# Editing a minibinder against a DUF385 domain protein

A tryptophan, the bulkiest of side chains, sits in a loop just past one of the target's strands, at a site that also includes the N-terminal segment. The target is a DUF385 domain-containing protein from a Nitrososphaerota archaeon, and the binder is a helical protein of 94 residues.

Target sequence: MINPFQFLHINSTGWKSGKQHQIEIWFVQSNERYYIMSELRKQAHWVQNIIHNPRVSFTVNHTTFTGTARIIDQDKEPEVTAGISKLMSTKYGWNEGLIVELKSY

Starting binder: DALRRRLRVFERYAREYAGEYDDEELQRALDGLVDAINDLAGVDEDSDEYEAKLRELQAAFHEFVEKLAEAAGLSDKEFIKKYLPLLRAFQAVQ

Here is the predicted structure of the unmutated complex.
């Protein structure tokens, strides 16, 4: 099974345009929540979108959820940060970026 | 402009890795990806066409990585390790 093509799709609302912005991104799952990373951190458009409107939809394994995106503060949640970074490193060999938690309603 | 620079970095990795193989299907997929990169680079992020061009890039990338994986004959983990710079570059243009 070729796994590098199994992406999470997340739709955010353009904070200036109001248009839907869909990206495809690597993810890990932990405690019934999904985690994605932005290497560009807050410079990424999708991160700016969720800062201004945290309501998102996301699709994984052909199932679409609605929920909220939350930026993880590594200083305030060091254990979550370390755990997700380890999962990313194990799955992809990469763990550089701003962690964003996706929680379904 | 930072997005155009990231698109050129992405293109450079795609060309470099595809160039390791003498594979016509991979070369056609590379051409499709380069076309999608140029199309996206040619529209403003604020334009009505931007999101559609991004989806075209995503589809072209899926075809490209499928052909690259076939040409390389790599397992999923081997593919991720070898082509990590390409995969990171793809995420950075979204």
């Amino acid at each position: 099974m070729i796994n590098p093509f199994q992406f999470l799709h997340i739709n955010s609302t353009g904070w200036k345009s109001g248009k839907q912005h869909q990206i495809e991104i690597w993810f890990v799952q932990s405690n019934e929540r999904y985690y994605i990373m932005s290497e560009l951190r807050k410079q990424a458009h999708w991160v700016q979108n969720i800062i201004h409107n945290p309501r998102v939809s996301f699709t994984v394994n052909h199932t679409t959820f609605t929920g909220t995106a939350r930026i993880i503060d590594q200083d305030k949640e060091p254990e979550v940060t370390a755990g997700i970074s380890k999962l990313m490193s194990t799955k992809y060999g990469w763990n550089e970026g701003l962690i964003v938690e996706l929680k379904s309603y | 402009d930072a997005l155009r620079r990231r698109l050129r970095v992405f293109e450079r990795y795609a060309r470099e890795y595809a160039g390791e193989y003498d594979d016509e299907e991979l070369q056609r997929a590379l051409d499709g990806l380069v076309d999608a990169i140029n199309d996206l680079a040619g529209v403003d992020e604020d334009s009505d066409e931007y999101e559609a061009k991004l989806r075209e890039l995503q589809a072209a990338f899926h075809e490209f990585v499928e052909k690259l994986a076939e040409a390389a004959g790599l397992s999923d983990k081997e593919f991720i390790k070898k082509y990590l710079p390409l995969l990171r570059a793809f995420q950075a243009v979204q």

The structures and binding effects, however plausible, are computed predictions and not measurements. Edits always refer to the binder, and each variant is compared with the baseline, the best design so far.

## Helix 1

R6L replaces an arginine that rests against target L40. The predicted consequence for complex formation is a gain, and the variant becomes the baseline. The leucine only grazes L40, so the contacts do not explain the improvement.

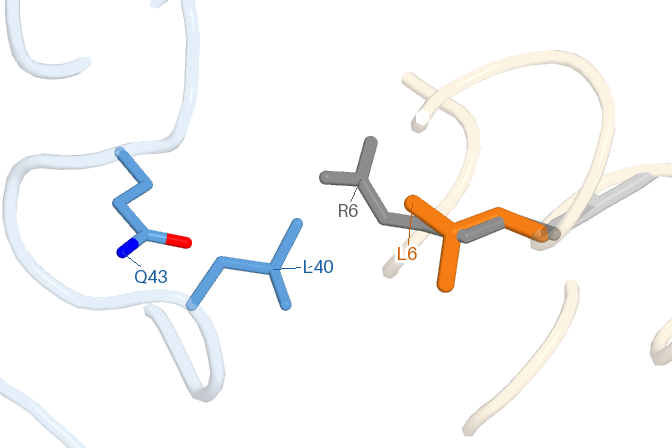
R6L near target L40 and Q43, with the old side chain gray, the new one orange and target residues blue. Here and below, any dashes link polar atoms that lie close in one sampled model; the description keeps to bonds found in a majority of the models.

## Helices 3 and 4 and the flanking loops

H62F+R88I edits a helix 3 histidine hydrogen-bonded to target E24 and a helix 4 arginine that forms a salt bridge with target E39 and lies against target W94. With these edits, predicted affinity falls. F62 contacts target F7 and E24, and I88 contacts E39 and W94, but neither can form polar bonds with the glutamates. Either loss could be responsible.

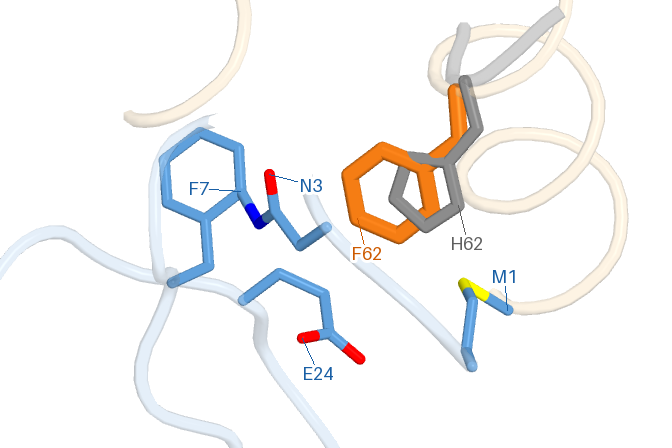
H62F with target M1, N3, F7 and E24.

Q94K changes the C-terminal residue, which contacts target I23 and makes backbone-mediated hydrogen bonds with target H21 and E24. Relative to the baseline, it is predicted to bind worse. Lysine keeps these contacts. Elsewhere, binder Q58 gains contacts while binder I80 and Q91 lose interactions with target W26, leaving no clear cause.

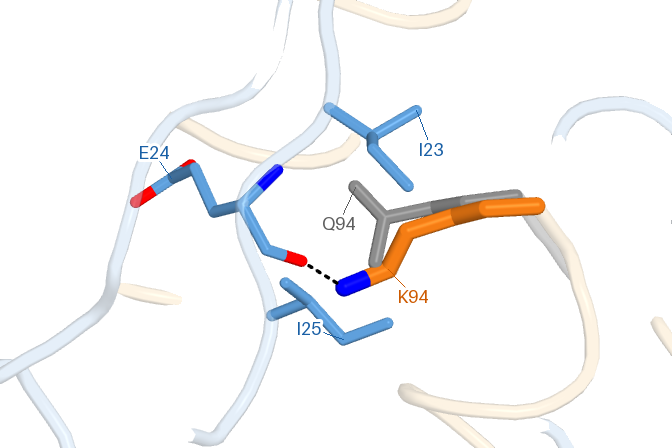
Q94K with target I23, E24 and I25.

S47A+E51A+L84R+R88Q alters a serine grazing target K19, a glutamate hydrogen-bonded to target H21, a leucine against target W26 and W94, and the bridging arginine. Per the model, recognition of the target is greatly impaired. R84 bonds to the backbone of target G93 but leaves W26, and both the H21 bond and the salt bridge disappear. These losses may add up.

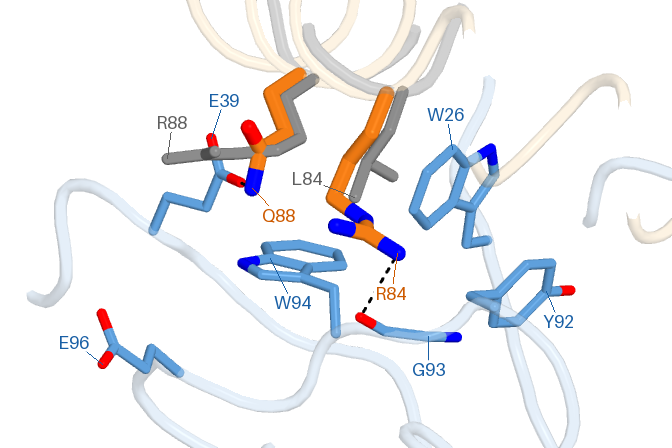
L84R and R88Q with target W26, E39, G93 and W94.

R88Q+Q91T pairs the same arginine edit with one at a glutamine that contacts target I25 and W26 and bonds to the W26 backbone. The predicted result is a large loss. T91 gives up those interactions for a hydrogen bond to target E39, which Q88 still touches. Neutral side chains appear to be poor substitutes for the charge pair.

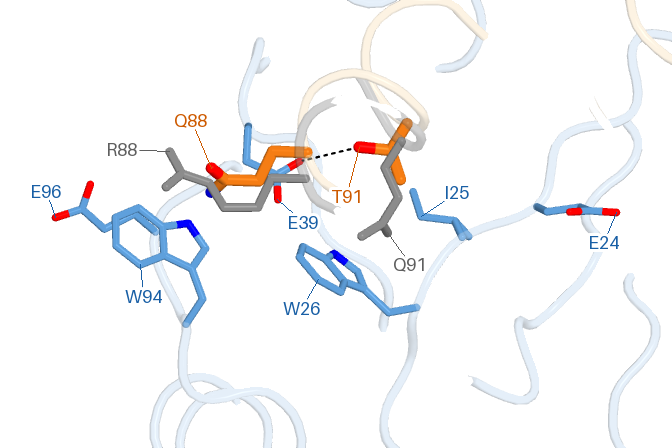
Q91T and R88Q with target I25, W26, E39 and W94.

E45H+R88Y replaces the arginine and a loop glutamate hydrogen-bonded to target H45. Computed affinity drops sharply. Both new rings keep touching the same target residues, but the hydrogen bond and salt bridge are gone, suggesting that contact alone is insufficient here.

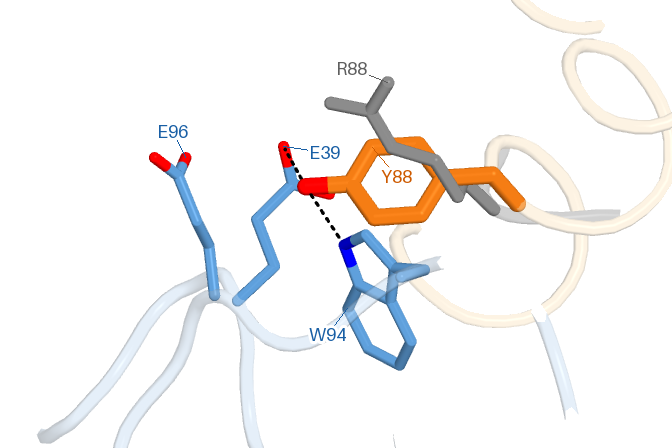
R88Y with target E39, W94 and E96.

Q58K+E66V+E70M+Q94Y changes a glutamine bonded to the backbone of target Q22, a glutamate against target M1, another with no stable contact, and the C-terminal glutamine. The variant is expected to bind far worse than the baseline. K58 still bonds to Q22, V66 leaves M1, and Y94 trades its bonds to target H21 and E24 for bonds to target H45. Binder F90 and Q91 lose target F7 and W26, so the tyrosine may unsettle the end of helix 4.

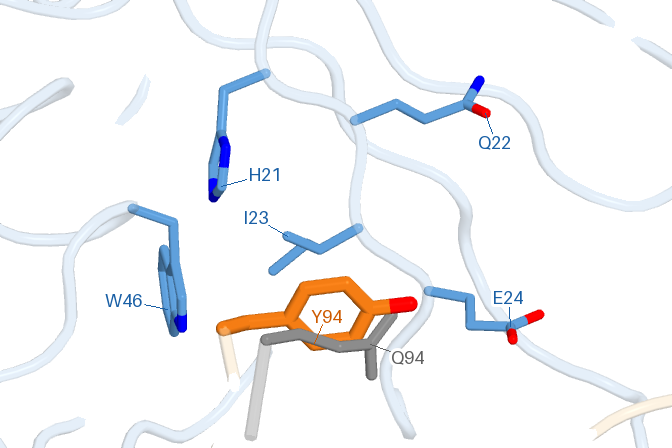
Q94Y with target H21, I23, E24 and W46.

E51Q+R55E+L84V+R88K edits the partner of target H21, an arginine skimming target Q22, the leucine against the tryptophans, and R88. In the model, recognition suffers badly. Q51 bonds to the Q22 backbone instead of H21, E55 makes no lasting contact, and the shorter V84 scarcely reaches target W94. K88 forms no salt bridge, so positive charge alone may not reproduce arginine's geometry.

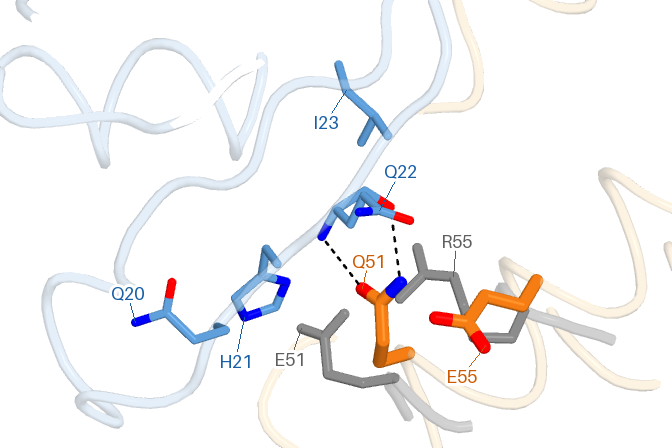
E51Q and R55E with target Q20, H21, Q22 and I23.

R88H changes only the arginine that meets target E39 and W94. The predicted effect is a large loss. Histidine hydrogen-bonds to both, but the salt bridge is absent, and binder I80 and L84 each lose a tryptophan contact. This isolated edit suggests that arginine's reach and charge help seat helix 4.

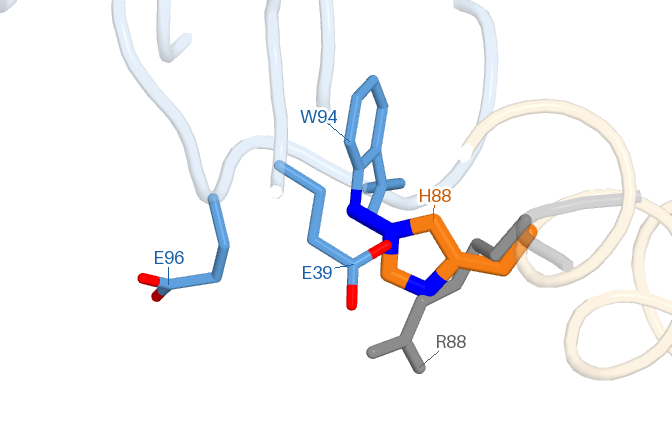
R88H with target E39, W94 and E96.

E45N+Q58L+F79Q+R88S replaces residues that engage target H45, Q22, F5 and E39, respectively. Modelled affinity falls steeply. N45 and Q79 have no stable partners, L58 loses the Q22 bond, and S88 touches the tryptophans but not E39. The binder shifts on the target, plausibly because several anchors go at once.

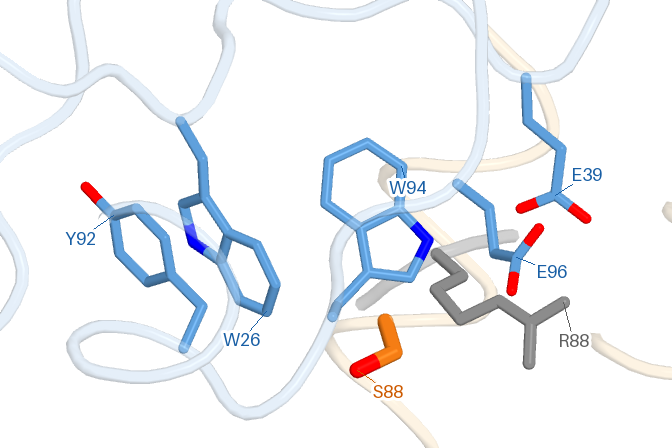
R88S with target W26, E39, Y92 and W94.

## The aromatic patch

F61Y adds a hydroxyl to a helix 3 ring that just brushes target F7. Compared with the baseline, predicted binding is worse. Y61 remains marginal, while binder F90 loses F7 and binder I80 loses target W26. The hydroxyl may disturb neighbouring packing.

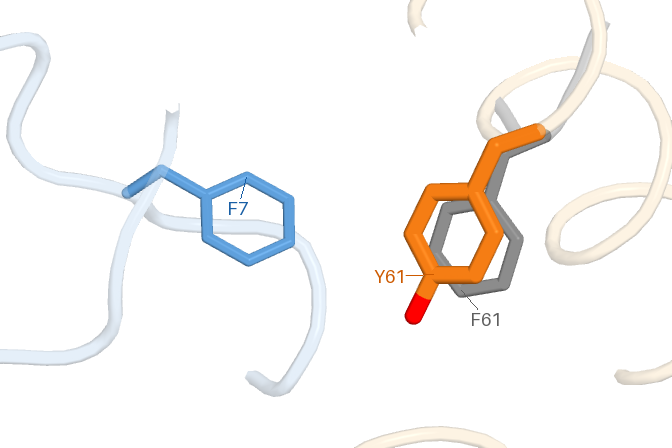
F61Y with target F7.

E45L+L54Y+A69F+L84M changes the partner of target H45, a leucine skimming target H21 and Q22, an alanine without stable contacts, and the leucine against the tryptophans. The model indicates much poorer recognition. Y54 reaches target H21 and I23, F69 reaches target F5, and M84 keeps both tryptophans. However, L45 cannot bond to H45, and binder Q58, I80 and F90 lose contacts, perhaps displaced by the added bulk.

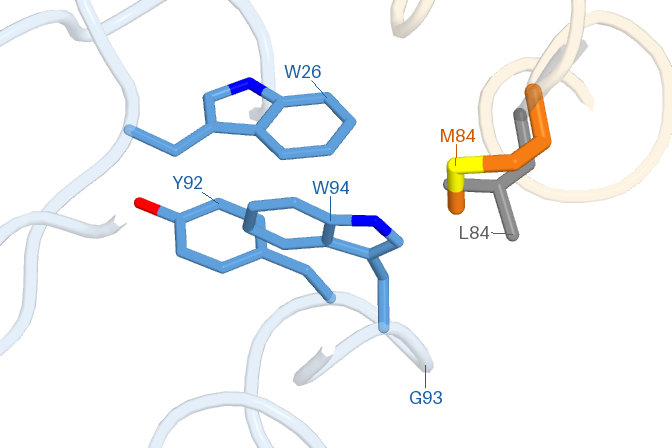
L84M with target W26, Y92, G93 and W94.

D76E+F90Y edits two helix 4 residues, which lie against target P4 and F7, respectively. The predicted consequence is a gain, and both edits enter the baseline. E76 only brushes target I2 and N3, whereas Y90 keeps F7 and adds a hydrogen bond to target E24. A ring with a polar tip plausibly suits this boundary between aromatic and acidic residues, though neither edit is tested alone.

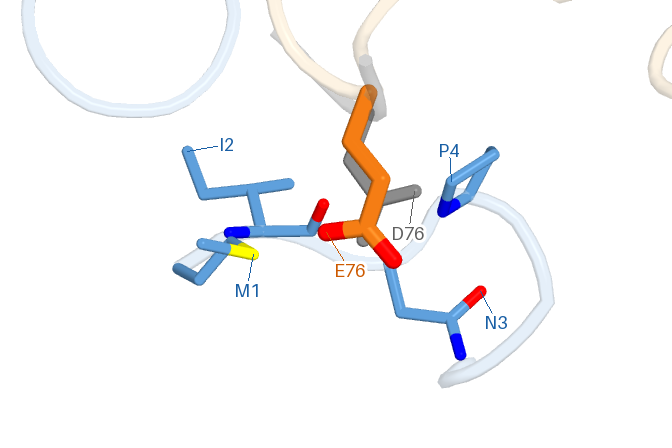
D76E with target M1, I2, N3 and P4.

E24P+A69M+L87M+Q91L changes two binder residues without stable target contacts, a leucine against target W26, and the glutamine bonded to the W26 backbone. Predicted affinity rises, and the whole set carries forward. Binder P24 stays clear of the target, M69 covers target M1 and F5, and M87 spans target F5, F7 and W26. L91 loses the hydrogen bond but keeps target I25 and W26, and binder E66 gains a bond to the M1 backbone. Flexible methionines may fill the aromatic patch better, although credit cannot be divided.

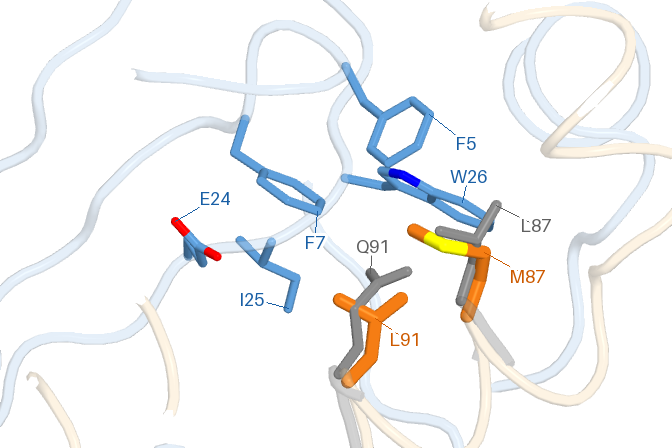
Q91L and L87M with target F5, F7, I25 and W26.

## Around the target's charged residues

D48Y+Y50Q+R88M+Q94E replaces an aspartate bridged to target K19, a tyrosine grazing target H21 and H45, the arginine bridged to target E39, and the C-terminal glutamine. The variant is predicted to bind far worse than the baseline. Y48 and M88 touch their partners without salt bridges, Q50 loses contact, and E94 puts negative charge beside target E24. Poorer charge matching is a likely cause.

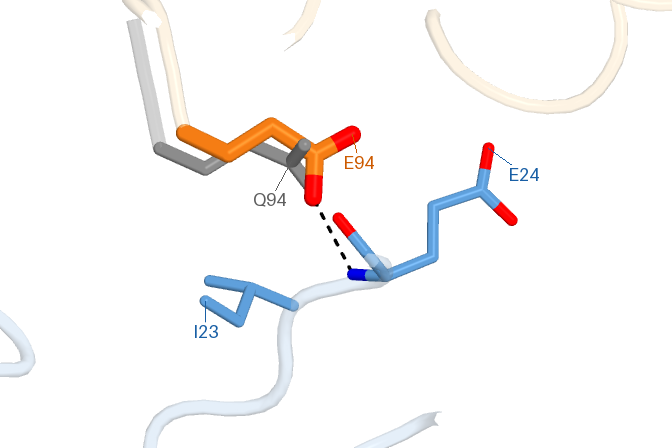
Q94E with target I23 and E24.

H62F, now alone, replaces a histidine that contacts target P4 and hydrogen-bonds to target E24. Per the model, it impairs recognition. F62 retains only P4, and binder E66 loses its bond to target M1. As in the earlier paired edit, the position seems to need a hydrogen-bond donor.

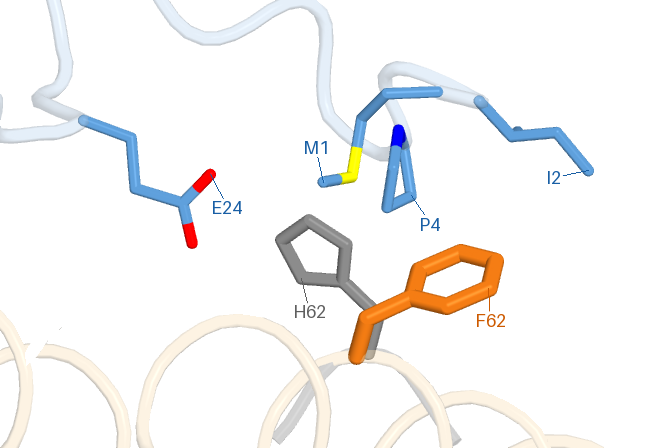
H62F with target M1, I2, P4 and E24.

## The whole interface

The best design carries R6L+E24P+A69M+D76E+L87M+F90Y+Q91L. It is predicted to bind far better than the starting design, and its modelled interface is confident.

Final binder: DALRRLLRVFERYAREYAGEYDDPELQRALDGLVDAINDLAGVDEDSDEYEAKLRELQAAFHEFVEKLMEAAGLSEKEFIKKYLPLMRAYLAVQ

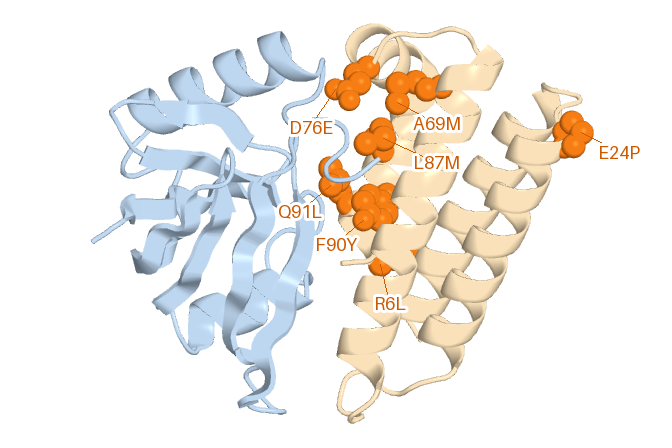
The final complex, with the target pale blue, the binder pale orange and side chains that differ from the start as orange spheres.

The predictions favor a hydrophobic core bordered by matched polar groups. Binder V65, M69, F79, I80, L84, M87 and L91 provide nonpolar cover for a patch centred on target F5, F7, W26 and W94. Position 88 favors arginine, facing target E39 and W94: every variant replacing it is predicted to bind worse. Target E24 suits hydrogen-bond donors, here binder H62 and Y90. Binder D48, E51, Q58 and Q94 supply polar partners along the target strand from K19 to E24, although only Q94 is tested alone.

The predictions argue against trading these polar bonds for mere contact, shortening or charging position 84, adding a hydroxyl at position 61, or placing an acid beside target E24, with the caveat that much of this evidence comes from combined edits.